# Binder edits against a SnoaL-like domain protein

The target is a SnoaL-like domain protein from *Gimesia aquarii*, and a 92-residue minibinder is the first reference.

Target sequence: MTNRDLTLCFIERFCAGDVEGLVSILAENLQFRGPFHQFESREGYLTCLRHDPPVPSQFQVVSITESEDQVAVFFEYQKSNESVLIAQLFKCFDNQITEILLVFDGRGFVPD

Starting binder sequence: MRLSEEQRRRLRELVEDFVEELREEGDEMSPSTLEGLARQLKAIGRLESVEEVRQALGYILAAAPFFGPRNSREIRYWVNIFYERFKRLLSQ

This is the structural model for those sequences.
Amino acid sequence: MTNRDLTLCFIERFCAGDVEGLVSILAENLQFRGPFHQFESREGYLTCLRHDPPVPSQFQVVSITESEDQVAVFFEYQKSNESVLIAQLFKCFDNQITEILLVFDGRGFVPD
Amino acid sequence: MRLSEEQRRRLRELVEDFVEELREEGDEMSPSTLEGLARQLKAIGRLESVEEVRQALGYILAAAPFFGPRNSREIRYWVNIFYERFKRLLSQ
Repeated sequence: MTNRDLTLCFIERFCAGDVEGLVSILAENLQFRGPFHQFESREGYLTCLRHDPPVPSQFQVVSITESEDQVAVFFEYQKSNESVLIAQLFKCFDNQITEILLVFDGRGFVPD
Repeated sequence: MRLSEEQRRRLRELVEDFVEELREEGDEMSPSTLEGLARQLKAIGRLESVEEVRQALGYILAAAPFFGPRNSREIRYWVNIFYERFKRLLSQ
């Protein structure tokens, strides 16, 4: 499985709400960095998802770039009538994802 | 609209009190999400304009879809309460 295929598998399973399907593709020592969360293990990340699983959603890949052990994915994440542009940088080793950096486009969102 | 010095002082107090309330009463969120929200709200205490505060709250709301439905709902609930209190601060 290529690093590109591995990261697409992650995005597909996450967007399908398939939390248990993520176990085999995430390294035990996963490092996750997002706007709210930081996790230093697969168990920490999965515990969070298991307690409040994502609702199945659609996504559309805008771009994928792979270099060495890294894959950068830009995709549109769709919830109801809204879409958010997301960028994720993945590091992969031995057919597992070892690092995830999540960034998103938060411009134009304001409270009423 | 830039906040006056008195309004900035009150904003810092609002943020401090709100984050404590969130930590005491935000038990419907996962602990990691609660701490993430608290961190985002604490940063608001340093802002100097209404637009900056609105943009920071908007950014938090834009992140909600990445969470499951419970965390998303709780994030929106707490942000709405904070914004209502901020608006009352402005109307004094």

The structures here are computed models, and every binding outcome is likewise an estimate from predicted interfaces, with nothing yet measured.

## T33Y + G36F

What happens when two small residues on the binder's helix 2, Thr33 and Gly36, both become aromatic?

The modelled interface deteriorates severely, so the reference stays as it is. Thr33 hydrogen-bonds to the target's His37 through both backbone and side chain; Tyr33 loses both bonds and instead packs against His37 and Cys48. Phe36 gains packing on the target's Phe36, but the binder's Arg39 and Gln40 lose their bonds to the backbone of target Phe36 and Pro35. The likely problem is bulk crowding a close-fitting helix, though the pair cannot say which edit matters more.

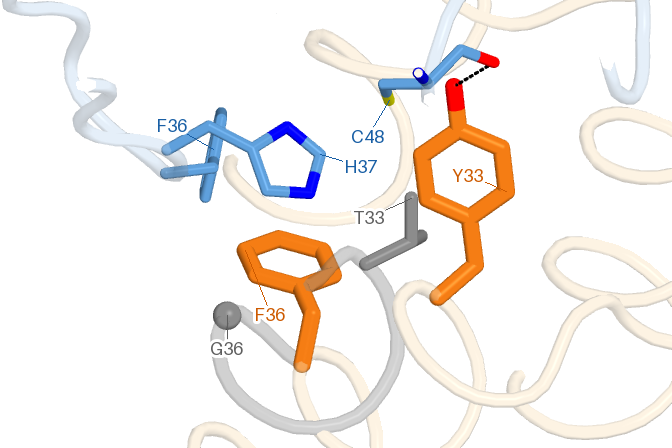
T33Y and G36F, with the old side chains gray, the new ones orange and the target's Phe36, His37 and Cys48 blue. These views use one predicted model apiece and draw its polar contacts as dashes; the text follows the consensus of the predictions, so the two can differ.

## R54I + L61V

Can helix 3 of the binder trade Arg54 for isoleucine and Leu61 for the slightly smaller valine?

The modelled interface holds about level, and neither edit is kept. Arg54 packs on the target's Val110 and bonds to the backbone of Pro111, whereas Ile54 has only slight contact with either. Val61 likewise loosens its hold on Pro111. Elsewhere, the binder's Arg76 gains a salt bridge with the target's Glu82 and Arg70 a bond to the backbone of His51, which may offset the losses.

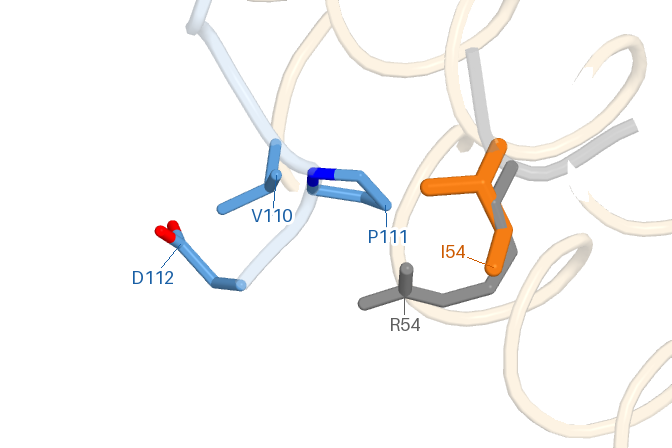
R54I beside the target's Val110, Pro111 and Asp112.

## L37M + L57I

Do two hydrophobic-for-hydrophobic swaps, Leu37 on helix 2 and Leu57 on helix 3, change anything?

Hardly: the modelled interface is about as good as before, and the reference stands. Leu37 packs on the target's Phe36, and Met37 touches it more lightly. Ile57 keeps leucine's packing on Pro111. Both edits preserve the greasy character of their positions, which probably explains the small effect.

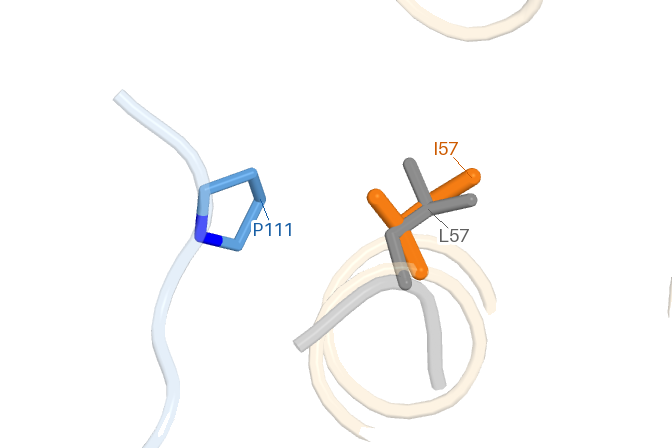
L57I beside the target's Pro111.

## L37A + L57F

What if the same two positions change size more sharply, one shrinking to alanine and the other growing to phenylalanine?

Again the modelled interface stays roughly where it was, and the reference does not move. Ala37 still packs on the target's Phe36, and Phe57 still packs on Pro111. The binder's Tyr59 loses its packing on Gly106. Both positions seem to accept a range of hydrophobic sizes, at least in these pairings.

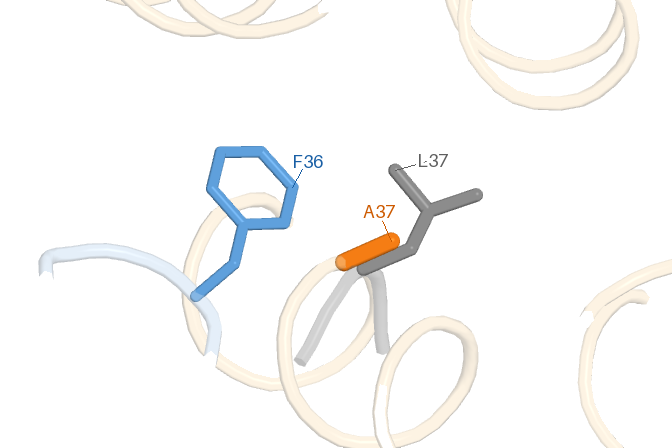
L37A beside the target's Phe36.

## G58M + L61W

Gly58 faces the target from helix 3, one turn before Leu61. Does filling this area with methionine and tryptophan help?

The modelled interface deteriorates, and both edits are dropped. Gly58 lies lightly against the target's Phe109, Val110 and Pro111. Met58 packs on Phe109 and Val110, while Trp61 adds Phe109 to leucine's packing on Pro111. Yet the binder's Leu57 loses Pro111, and its Phe66 exchanges Phe104 for Phe14 and Leu102. The added bulk probably displaces neighbours that already fit, though the blame cannot be divided between the two.

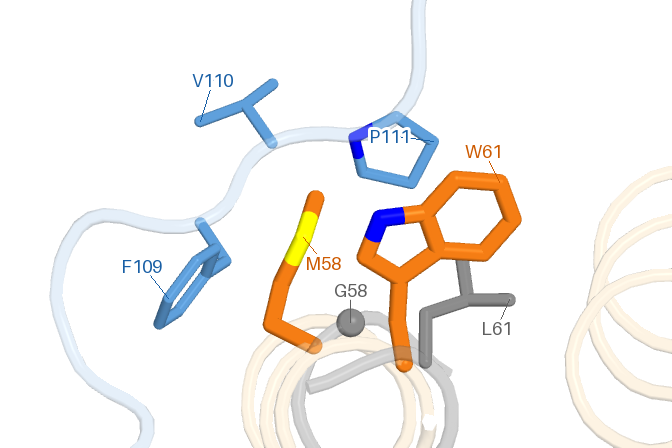
G58M and L61W beside the target's Phe109, Val110 and Pro111.

## T33Y + G58W

Tyrosine returns at position 33, this time with tryptophan at position 58. How does this pair fare?

The modelled interface deteriorates here too, and the reference is retained. Tyr33 packs on the target's Phe36, His37 and Cys48 but again gives up both of threonine's hydrogen bonds to His37. Trp58 packs broadly on Phe109, Val110 and Pro111, while the binder's Leu57 loses Pro111 and Phe66 loses Tyr77. More contact at the edited sites does not make a better predicted interface; bulk is again a plausible cause.

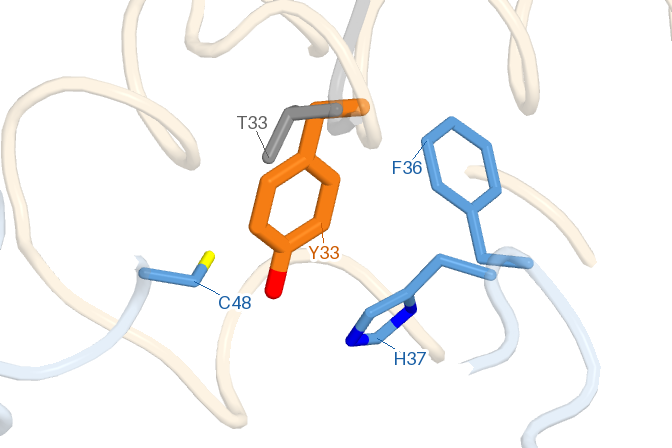
T33Y beside the target's Phe36, His37 and Cys48.

## L57H + N71K

What do a histidine at position 57 on helix 3 and a lysine at position 71 on helix 4 do?

The modelled interface deteriorates, so neither is carried forward. His57 still packs on the target's Pro111. Asn71 bonds to Asp52 through both backbone and side chain; Lys71 keeps the backbone bond, forms a salt bridge with Asp52 and reaches His37 and Cys48. On paper those are gains, and the contacts do not explain the decline. Histidine is more polar than the hydrophobic residues tolerated at 57, but the pair leaves its share open.

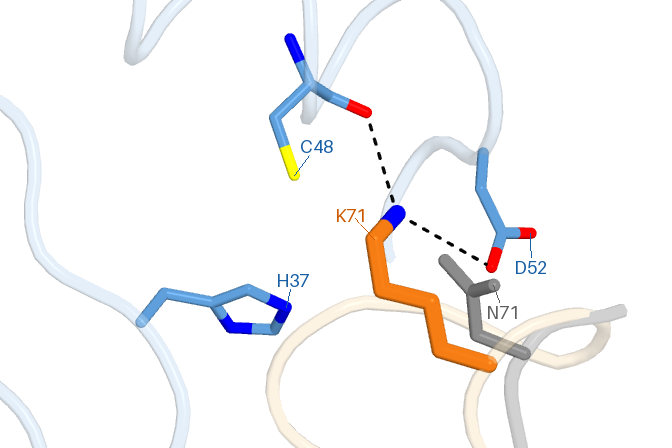
N71K beside the target's His37, Cys48 and Asp52.

## G58R

How does position 58 respond to a long, charged side chain when nothing else changes?

The modelled interface deteriorates, and glycine remains. Arg58 packs on the target's Phe109, where Gly58 only grazes Phe109, Val110 and Pro111. With a single edit, the effect belongs to this position. Methionine, tryptophan and arginine differ in chemistry but all are much larger than glycine, so size is the likeliest common fault.

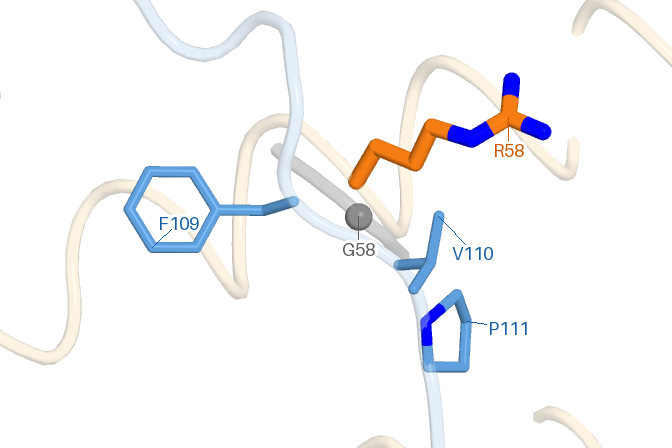
G58R beside the target's Phe109, Val110 and Pro111.

## G68A + R70L

Gly68 lies in the loop before helix 4, and Arg70 near that helix's start. Can they become alanine and leucine?

The modelled interface comes out about even, and the reference is unchanged. Gly68 gives up its backbone bond to the target's Asp52, and Ala68 packs on Phe36 instead. Leu70 keeps the backbone bond to Asp52 that Arg70 makes, and adds packing on His51 and Asp52. Since that bond comes from the backbone, it need not depend on arginine's side chain. The binder's Thr33, however, loses its side-chain bond to His37.

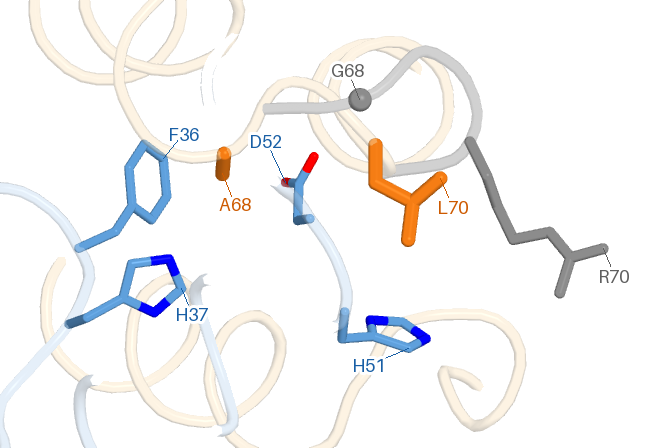
G68A and R70L beside the target's Phe36, His37, His51 and Asp52, with the old binder laid onto the new pose.

## Q40R + R54Y

What follows from arginine at position 40 on helix 2 and tyrosine at position 54 on helix 3?

The modelled interface deteriorates, and both edits are set aside. Arg40 keeps glutamine's bond to the backbone of the target's Pro35 but loses the packing on Phe36. Tyr54 has neither arginine's packing on Val110 nor its bond to the backbone of Pro111, and only brushes Phe109. Lost contacts at both sites fit the result, without showing which counts more.

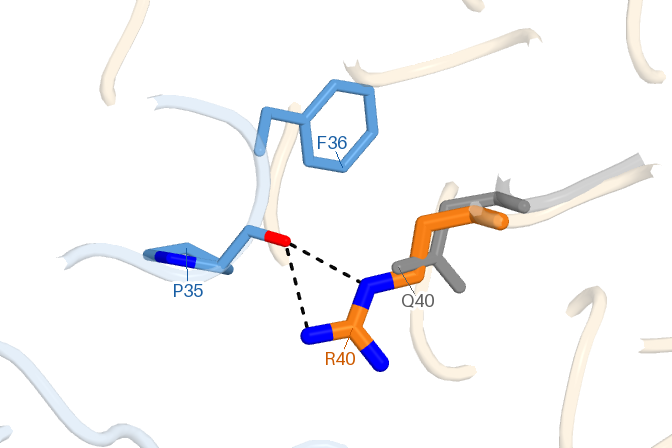
Q40R beside the target's Pro35 and Phe36.

## Y59Q

What if Tyr59, on helix 3, gives up its aromatic ring for glutamine's smaller polar side chain?

The modelled interface improves, and Y59Q is carried into the new reference. Tyr59 packs on the target's Phe104 and Gly106; Gln59 instead hydrogen-bonds to the backbone of both. The binder's Ser32 also gains a bond to His37, while Thr33 packs on Phe36 and Gln40 on Pro35. A polar side chain probably suits the exposed backbone here better than a ring does.

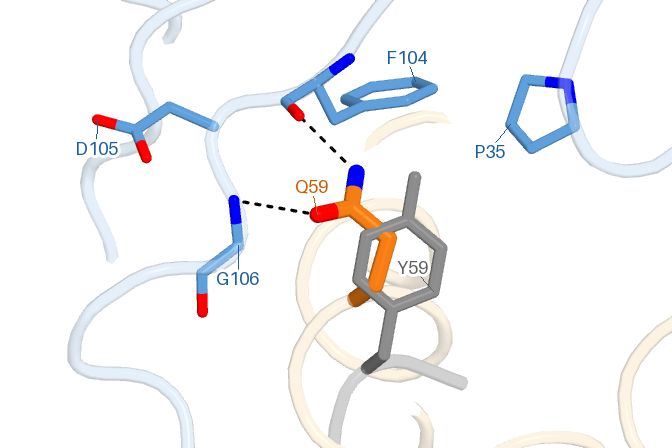
Y59Q beside the target's Pro35, Phe104, Asp105 and Gly106.

## F66Y

Phe66, at the end of helix 3, sits among the target's Phe14, Tyr77, Ile86, Leu102 and Phe104. What does one added hydroxyl do?

The modelled interface improves again, and F66Y joins Y59Q in the reference. Tyr66 keeps all five packing contacts and gains a hydrogen bond to the target's Gln88. Two backbone bonds, from the binder's Pro65 to Tyr77 and from Gly68 to Asp52, are lost. The likely benefit is that tyrosine keeps the aromatic packing while satisfying a polar neighbour.

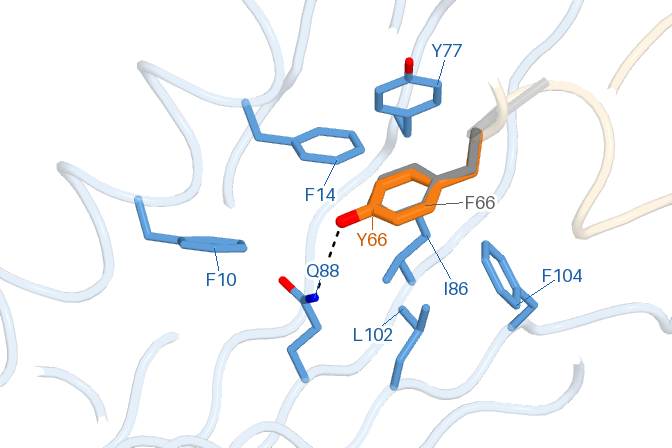
F66Y beside the target's Phe10, Phe14, Tyr77, Ile86, Gln88, Leu102 and Phe104.

## A62S + F67M

Next come a small polar change at Ala62 on helix 3 and an aromatic-to-flexible change at Phe67 in the following loop. What is their joint effect?

The modelled interface improves, and both edits enter the reference. Ser62 packs on the target's Phe109 just as Ala62 does. Met67 keeps the packing on Phe36 and the backbone bond to Lys79, but releases His37. Nearby, the binder's Pro65 gains Val84 and Tyr66 gains Phe75. These changes are modest and do not reveal which edit helps.

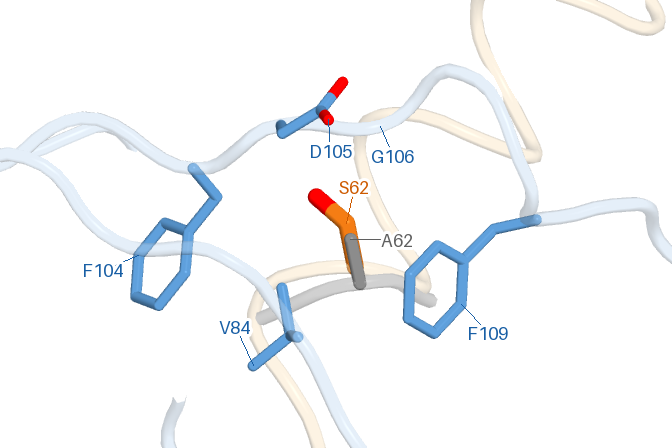
A62S beside the target's Val84, Phe104, Asp105, Gly106 and Phe109.

## S62E + P69E

Does the interface accept glutamate at position 62 on helix 3 and position 69 on helix 4?

The modelled interface deteriorates severely, and the reference keeps Ser62 and Pro69. Those residues pack on the target's Phe109 and Val55. With the glutamates, the prediction settles on no reliable arrangement, so there are no new contacts to compare. Placing negative charge against hydrophobic neighbours is a plausible cause, but the two sites cannot be separated.

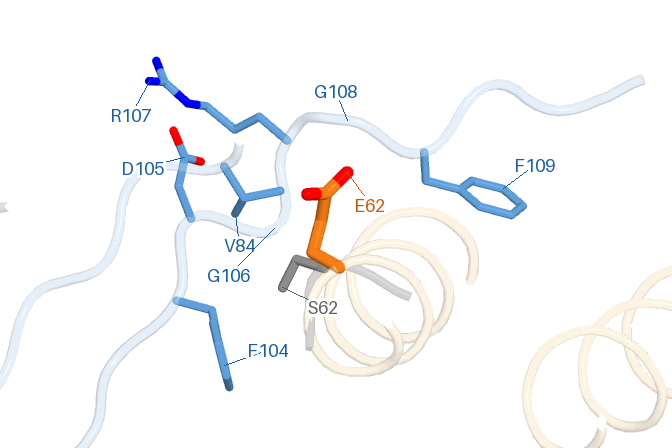
S62E beside the target's Val84, Phe104, Asp105, Gly106, Arg107, Gly108 and Phe109.

## Q59L

Is it glutamine's polarity or simply its size that matters at position 59? Leucine is of similar size but hydrophobic.

The modelled interface deteriorates severely, and Gln59 stays. In the reference, Gln59 bonds to the backbone of the target's Phe104; Leu59 cannot, and only skims Gly106. The binder's Gln40 also loses its packing on Pro35 and Phe36, and Thr33 its packing on Phe36. Polarity is probably what counts at this position.

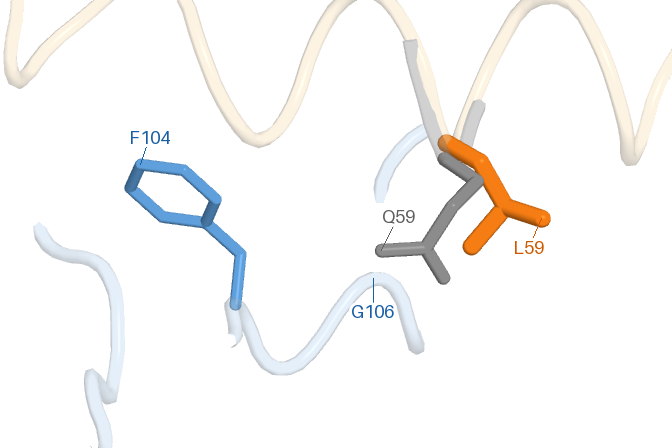
Q59L beside the target's Phe104 and Gly106.

## R54H

Arg54 has only light contact with the target's Val110 and Pro111 in the current reference. What does histidine do there?

The modelled interface deteriorates severely, and arginine is retained. His54 actually packs on the target's Phe109, so the contacts at this site do not account for the size of the drop.

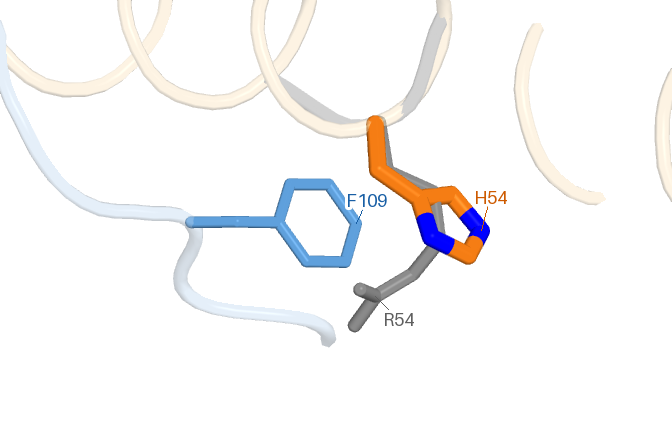
R54H beside the target's Phe109, with the old binder laid onto the new pose.

## G36M

Gly36, on helix 2, lies close to the target's Pro35 and Phe36. Can a flexible methionine find room there?

The modelled interface deteriorates severely, and glycine stays. Met36 packs on the target's Phe36 and His37, but the binder's Arg39 and Gln40 both lose their bonds to the backbone of Pro35. Similar bonds vanish in T33Y + G36F, which suggests that bulk at position 36 disturbs its neighbours.

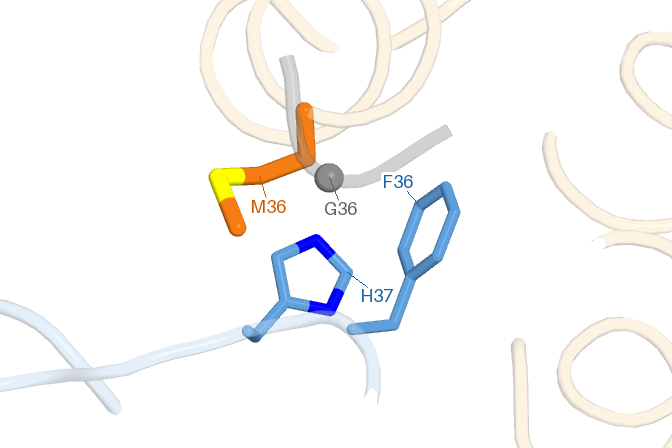
G36M beside the target's Phe36 and His37.

## The resulting design

Which sequence stands at the end? The best design is the starting binder with Y59Q, F66Y, A62S and F67M. Its modelled interface is far better than the starting one, and its predicted pose is confident.

Final binder sequence: MRLSEEQRRRLRELVEDFVEELREEGDEMSPSTLEGLARQLKAIGRLESVEEVRQALGQILSAAPYMGPRNSREIRYWVNIFYERFKRLLSQ

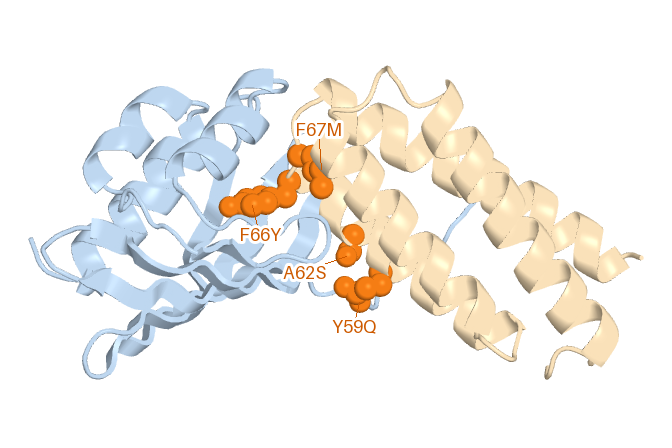
The whole final complex, with the target pale blue, the binder pale orange and the side chains that differ from the start shown as orange spheres.

## What this target wants from a binder

The predictions favor an aromatic residue with a polar tip at position 66: tyrosine packs among the target's Phe14, Phe75, Tyr77, Ile86, Leu102 and Phe104 and bonds to Gln88. Position 59 favors a polar side chain that can reach the backbone of Phe104; glutamine is preferred over tyrosine, and leucine fares very badly.

Along helix 2, Gly36 is best left small, so that Arg39 and Gln40 can hold the backbone around the target's Pro35 and Phe36. Gly58 on helix 3 also favors staying small, since every larger residue tried there accompanies a decline. Thr33 appears worth keeping for its bond to His37, although tyrosine was only tried alongside other edits.

Positions 37 and 57 need hydrophobic side chains but seem relaxed about their size, facing Phe36 and Pro111 respectively. Arg54 is safest kept: histidine alone is costly, while isoleucine, in a pair, is roughly neutral. Asn71 already serves Asp52 well, and lysine's salt bridge brings no visible gain in its pairing. Serine at 62 and methionine at 67 work together, with their separate shares unknown. Glutamates facing Phe109 and Val55 are best avoided. Above all, extra contact at one site is a poor bargain if neighbouring residues lose theirs.